User: The target is an aspartyl-tRNA synthetase sequence from Henriciella, possibly a single domain: MFTSCRLFLSACLIATAWQLATPPAAAQAVKVSQFSGKPVPRFESLRYSKVNGRIGPSGDHQIVWEYERAGLPVLVIKETRDWVQIRDPQGDEVWVHERLLTEPNHVLITRDIILRRKPQTGSIGRAKLQAGVLAELEGCEERWCEVRAGDYRGWVDKPSLWGLNTETAGL

The starting minibinder is: MRRRPRYFTVSVLFRGDSPLPGELPRFEARTEAEARRAFRAYLRRLRRAGYRVAGLNAQDLTPYFAAAPEARR

Computed backbone of the complex, before any changes:
């Protein structure tokens, strides 16, 4: 390729430097929990419309937040046998009892996006969803997920969603 | 809760091949009635601008961002 290609111009050096600026640890360090048998970190949803977030992993710990939204996506970052440390959409970290979580059922829209009629670029736009909308997750295909925001159902691209696990996104 | 501003996001459903607006407003309101007035004004602006709006849905995000405990304790 390069007649003047030096060993210093190897793509490996450039790629290595770029890899050192990798995304948050959630993308790099997934381990299966001995307590749940599930990956950590992972997304889940709040099971109930009232969930107490505590400063520590027991019912004796002070409540710091009261969450009031069933389905709210949260990132599980640490587990004990009965208690789970979560990171909420604002980045606050709290402990909740494991029974207060359930399989992911909502996603957070992270930027203003077009809700499309079909799972493809250029498909007719049915709606525009503002960043901050919580949408029910109906299902995913390769690069697209079908969501429901109120009475509006359609397809959005996966990178605009927060609350998807890697396996769900990969289907 | 009484002192939290209320934040509303919007989703706008369009008919068929309607053009789509670039930026959607975020409403901050003290009451739902105030927010509804703002939504109606926005809807009128969209229609005047030639958008074919089929529906408008707003989510109140306030319960999701629960009040800081120090305000109550």
């Amino acid at each position: 390729m390069f007649t003047s290609c030096r060993l210093f111009l190897s793509a490996c050096l450039i790629a290595t430097a770029w890899q050192l600026a990798t995304p948050p640890a959630a993308a790099q360090a997934v381990k299966v929990s001995q307590f749940s048998g599930k990956p950590v970190p992972r997304f889940e949803s709040l099971r109930y419309s009232k969930v107490n977030g505590r400063i520590g992993p027991s019912g004796d710990h002070q409540i710091v937040w009261e969450y009031e939204r069933a389905g709210l996506p949260v990132l599980v970052i640490k587990e004990t046998r009965d208690w789970v440390q979560i990171r909420d959409p604002q980045g606050d970290e709290v402990w909740v009892h494991e029974r207060l979580l359930t399989e992911p059922n909502h996603v957070l829209i992270t930027r203003d996006i077009i809700l499309r009629r079909k799972p493809q670029t250029g498909s007719i736009g049915r709606a525009k969803l503002q960043a901050g909308v919580l949408a029910e997750l109906e299902g995913c295909e390769e690069r697209w997920c079908e969501v429901r925001a109120g009475d509006y159902r359609g397809w959005v691209d996966k990178p605009s969603l927060w609350g998807l696990n890697t396996e769900t996104a990969g289907l | 809760m009484r002192r939290r501003p209320r934040y509303f996001t919007v989703s706008v459903l369009f008919r068929g091949d309607s053009p789509l607006p670039g930026e959607l407003p975020r409403f901050e309101a003290r009451t739902e009635a105030e927010a509804r007035r703002a939504f109606r004004a926005y809807l009128r602006r969209l229609r005047r601008a030639g958008y074919r709006v089929a529906g408008l849905n707003a989510q109140d995000l306030t319960p999701y961002f629960a009040a800081a405990p120090e305000a109550r304790r």

Where do they meet?

Model: The binder's first strand pairs with target residues Arg126 to Gln130, while its later residues reach toward target Trp65, Gln90 and Leu134. All structures and outcomes here are a model's predictions, unverified by experiment.

User: Binder Gly22 hydrogen-bonds through its backbone to target Lys128, while Ala66 and Ala68 graze target Trp65. I'm tempted to drop the combined Gly22Asp, Ala66Glu and Ala68Val mutant. Would I miss a better binder?

Model: No, drop it; predicted binding declines. The model finds no reliable pose, and no single mutation can be blamed. The starting sequence remains the working design.

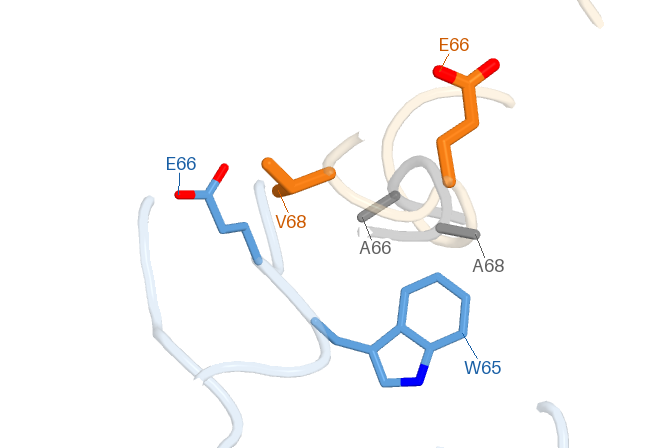
Ala66Glu and Ala68Val, laid onto the earlier pose by target Trp65 and Glu66, with old side chains gray, new ones orange and target residues blue. Dashes in these pictures mark polar contacts in a single prediction; the text counts only contacts that most of the models share.

User: Val12 pairs backbones with target Lys128, Leu61 brushes Gly132, and Phe65 rests on Gln90. Would Val12Ile, Leu61Pro and Phe65Arg together be worth keeping?

Model: Yes, predicted binding improves greatly, and this becomes the working design. Ile12 keeps the pairing, and Pro61 meets target Glu68 and Arg69. Arg65 lies against target Trp65 and Tyr67, hydrogen-bonds to Gln90, and forms salt bridges with Asp88 and Asp92. Arginine plausibly suits this aromatic, acidic patch, though the three mutations share the credit.

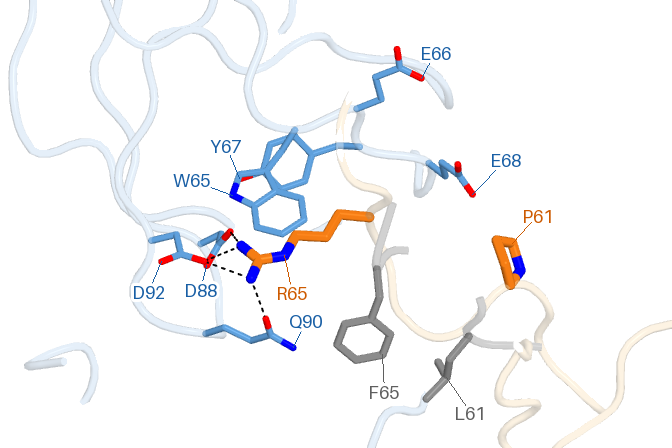
Phe65Arg and Leu61Pro with target Trp65, Tyr67, Glu68, Asp88, Gln90 and Asp92.

User: Leu13 sits against target Arg126 and Tyr152. Rate Leu13Met: helps, hurts, or neutral?

Model: Neutral in the model, so leucine stays. Methionine keeps both contacts and adds target Ala127, suggesting either hydrophobic chain can serve.

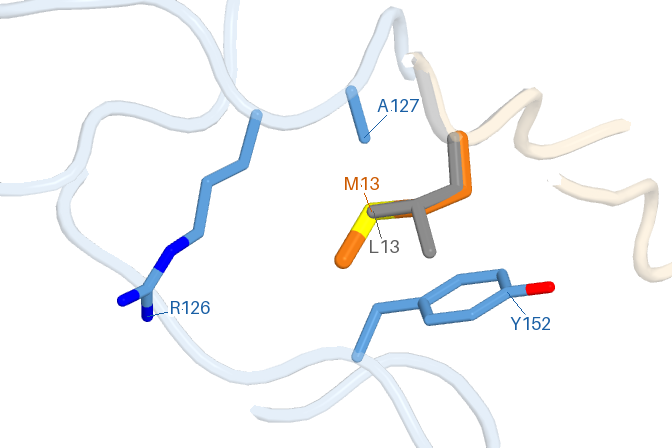
Leu13Met with target Arg126, Ala127 and Tyr152.

User: Phe14 pairs backbones with target Arg126. Is Phe14Trp predicted to bind more strongly?

Model: No, it appears to bind far more weakly. Tryptophan keeps the pairing and adds target Ile114, Gly125 and Ala127, but binder Ser11 loses target Tyr152. The larger ring may disturb how the strand sits.

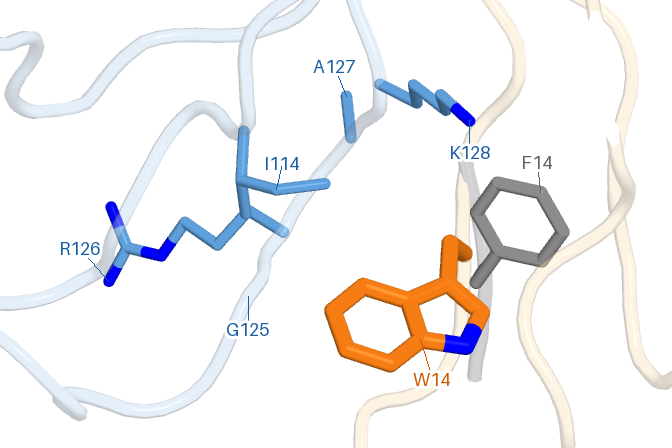
Phe14Trp with target Ile114 and Gly125 through Lys128.

User: Phe8 only skims target Gln130. Would skipping Phe8Leu mean missing a better binder?

Model: No, predicted binding falls sharply. Leucine skims the same residue, and binder Tyr64 loses target Asp88. The contacts explain little; perhaps the ring supports the binder's own fold.

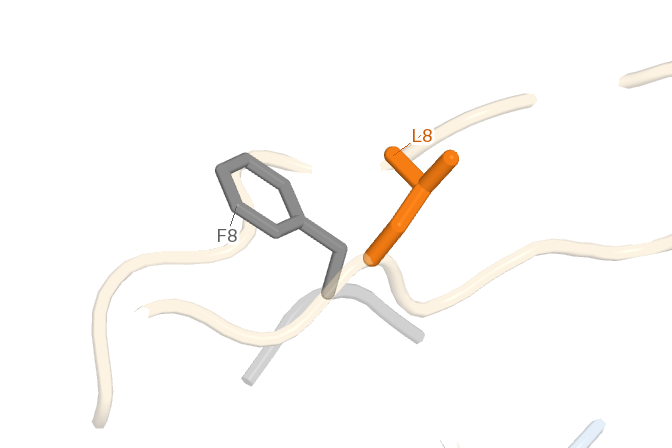
Phe8Leu, with no target residue close enough to draw.

User: Gln59 touches target Val133 and Leu134, and hydrogen-bonds to Arg69 and the Leu134 backbone. If Gln59Thr were adopted, would it be worth keeping?

Model: No, predicted binding declines steeply. Threonine holds no steady target contact, probably because it is too short.

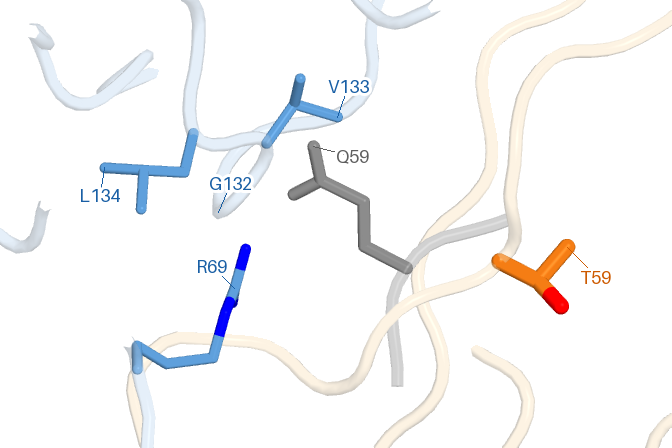
Gln59Thr with target Arg69, Gly132, Val133 and Leu134.

User: Rate Gln59Ser, replacing that same glutamine: helps, hurts, or neutral?

Model: It hurts badly in the model. Unbranched serine also loses those contacts, which points to reach rather than threonine's branching as the problem.

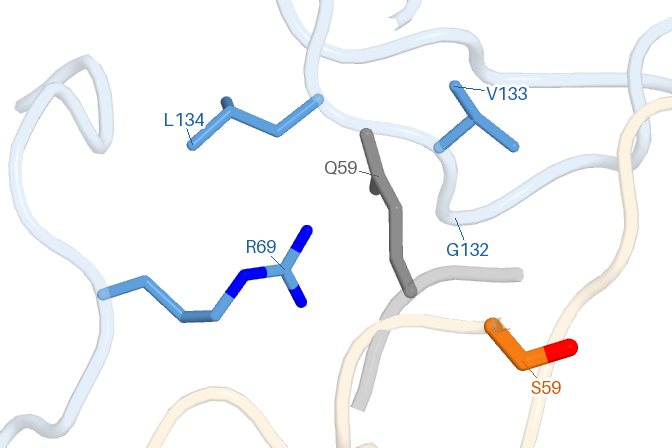
Gln59Ser with target Arg69, Gly132, Val133 and Leu134.

User: Arg65 bridges target Asp88 and Asp92 beside the aromatic rings. Is Arg65Val predicted to bind more strongly?

Model: No, it appears far weaker, with no dependable pose. Valine lacks both charge and length, supporting the idea that this arginine anchors the working design.

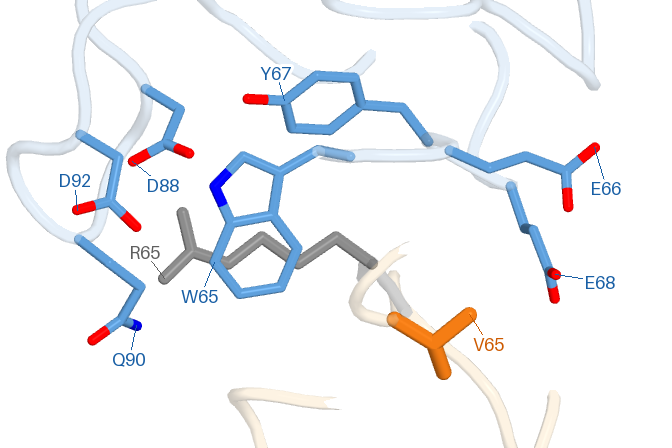
Arg65Val with target Trp65, Tyr67, Asp88, Gln90 and Asp92.

User: Thr9 lies against target Gly132. I'm tempted to drop Thr9Ala. Would I miss a better binder?

Model: Yes, keep it; it is predicted to bind better and joins the working design. Alanine touches both target Gly132 and Val133, and binder Leu20 gains Lys128. A smaller side chain probably fits more snugly here.

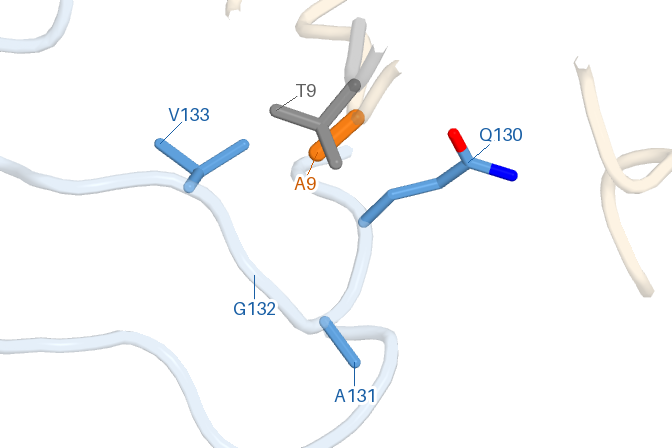
Thr9Ala with target Gln130 through Val133.

User: Leu24 nestles against target Lys128 and Gln130. Would Leu24Gln be worth adopting?

Model: No, predicted binding drops heavily, and the pose becomes uncertain. Both target residues have nonpolar stems beneath their polar tips, which leucine likely covers better than glutamine.

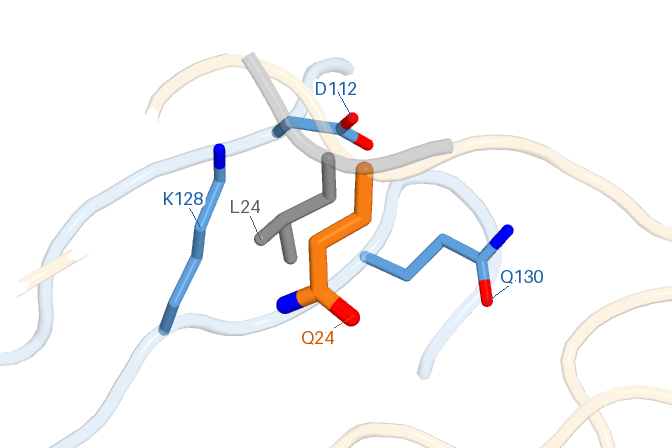
Leu24Gln with target Asp112, Lys128 and Gln130.

User: Pro21 leans on target Lys128 and hydrogen-bonds to it through the backbone. Rate Pro21Met: helps, hurts, or neutral?

Model: It is predicted to hurt greatly, and no convincing pose emerges. Proline's ring may hold this loop in a shape that flexible methionine cannot maintain.

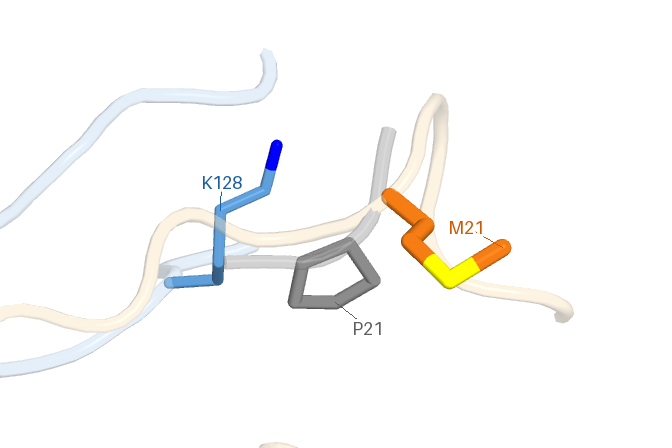
Pro21Met, laid onto the earlier pose beside target Lys128.

User: Leu56 makes a backbone hydrogen bond to target Tyr152. Is Leu56Val predicted to bind more strongly?

Model: No, it appears comparable, so leucine stays. Valine only grazes the tyrosine, suggesting that bond contributes little.

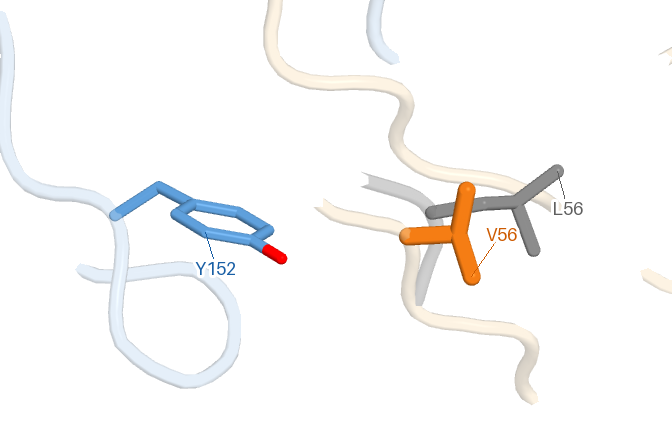
Leu56Val with target Tyr152.

User: Pro63 makes glancing contact with target Arg69. If I drop Pro63Arg, do I miss a better binder?

Model: Yes, predicted binding improves, and it enters the working design. Arginine just brushes target Glu68, while binder Tyr64 gains Leu134 and binder Gln59 loses its hydrogen bond to Arg69. These contacts don't clearly explain the gain; a freer backbone or attraction to the glutamate might contribute.

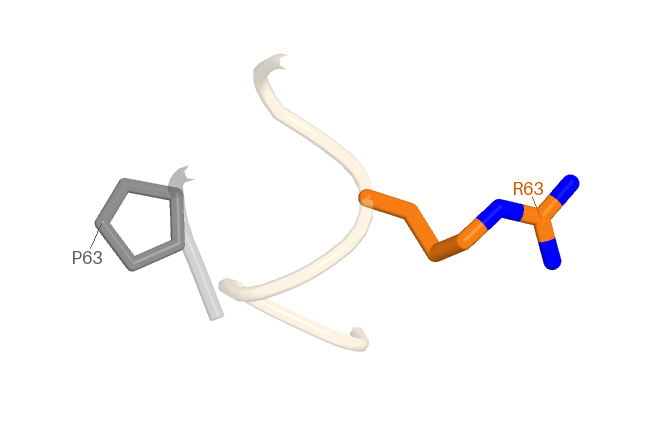
Pro63Arg, with the old binder laid onto the new pose and no target residue close enough to draw.

User: Ala9 sits on target Gly132 and Val133. Would Ala9Asp be worth keeping?

Model: No, predicted binding worsens greatly. Aspartate touches the same residues, but the pose shifts and binder Tyr64 loses its backbone pairing with target Glu68. This close, uncharged surface probably accommodates a carboxylate poorly.

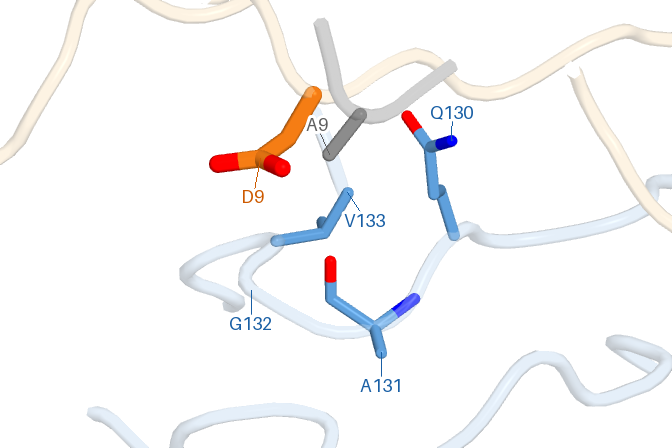
Ala9Asp with target Gln130 through Val133.

User: Tyr7 hydrogen-bonds to the target Ala131 backbone, Ala9 touches Gly132 and Val133, and Gly22's backbone bonds to Lys128. Rate Tyr7Thr, Ala9Thr and Gly22Pro together.

Model: They hurt substantially in the model, and the pose moves. Thr7 has no lasting contact, Thr9 keeps only target Gly132, and Pro22 retains the backbone bond. Restoring threonine at position 9 may cost something, given the earlier result, but the effects cannot be separated.

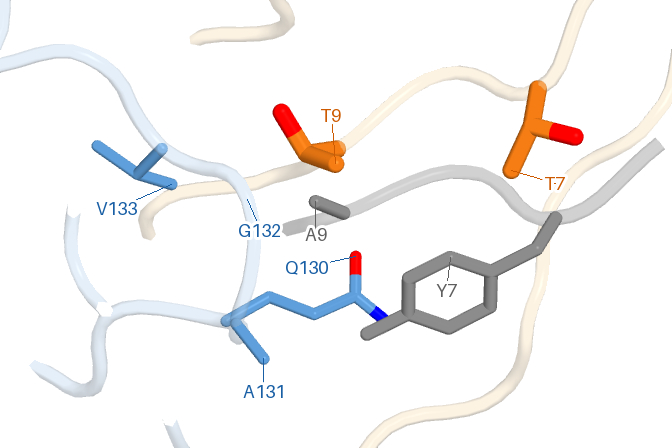
Tyr7Thr and Ala9Thr with target Gln130 through Val133.

User: Back to Pro21, resting on and bonded to target Lys128. Is Pro21Lys predicted to bind more strongly?

Model: No, it appears much weaker. The new lysine hardly meets target Lys128, and binder Leu20 loses target Ile114 and Gly125. Like charges may repel, but neutral methionine also fares poorly, so losing proline's rigidity is the likelier shared cause.

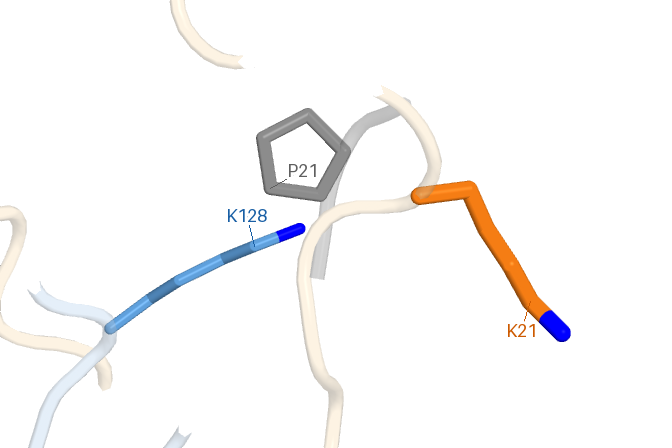
Pro21Lys beside target Lys128, with the old binder laid onto the new pose.

User: Ser11 lightly touches target Lys128, Leu129, Val133 and Ala149. Would dropping Ser11Tyr mean missing a better binder?

Model: No, predicted binding declines severely. Tyrosine presses against target Leu129, Val133, Ala149 and Tyr152, but binder Leu20 and Tyr64 lose contacts. The ring may be too bulky, buying local contact at the expense of the wider fit.

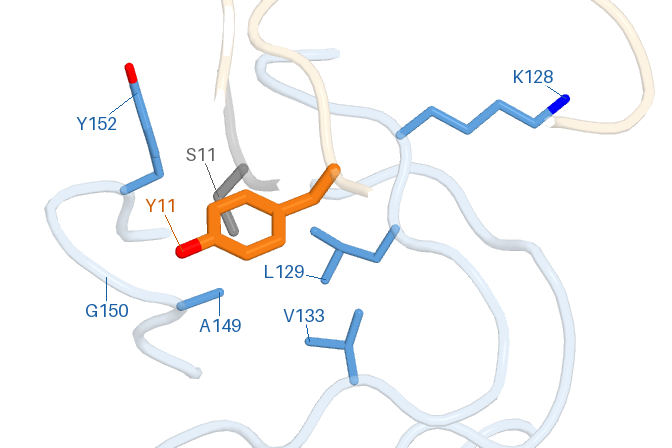
Ser11Tyr with target Lys128, Leu129, Val133, Ala149 and Tyr152.

User: Which design comes out best overall?

Model: The one carrying Thr9Ala, Val12Ile, Leu61Pro, Pro63Arg and Phe65Arg. It has a confidently modelled interface and is predicted to bind far better than the start: MRRRPRYFAVSILFRGDSPLPGELPRFEARTEAEARRAFRAYLRRLRRAGYRVAGLNAQDPTRYRAAAPEARR

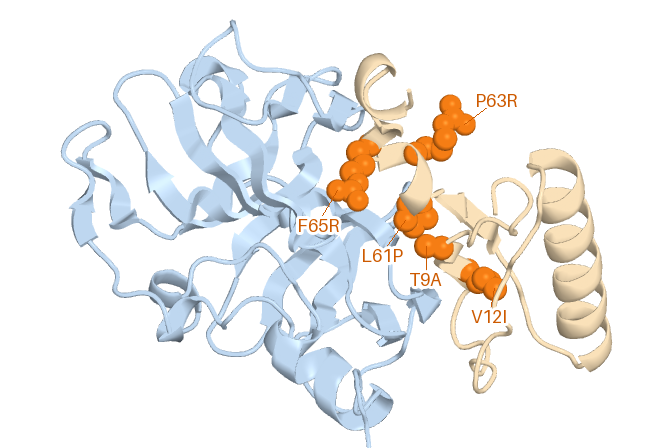
The final complex, with the target pale blue, the binder pale orange and side chains that differ from the start as orange spheres.

User: What does this target want from a binder?

Model: The predictions favor backbone pairing along two stretches: binder Val10, Ile12 and Phe14 with target Gln130, Lys128 and Arg126, and binder Tyr64, Ala66 and Ala68 with target Glu68, Glu66 and Val64.

On the binder's first strand, they favor small, uncharged residues at 9 and 11, leucine or methionine at 13, and phenylalanine at 14 and the adjoining position 8. Around target Lys128, they prefer rigid Pro21 and hydrophobic Leu24. Binder Gln59 appears to need its length to reach the target Leu134 backbone, and Arg65 its length and charge to meet target Asp88 and Asp92. Arginine is also preferred over proline at 63, for unclear reasons.

The predictions argue against shortening 59 or 65, putting a negative charge at 9, loosening 21, making 24 polar, or enlarging 11 or 14 simply to add contacts.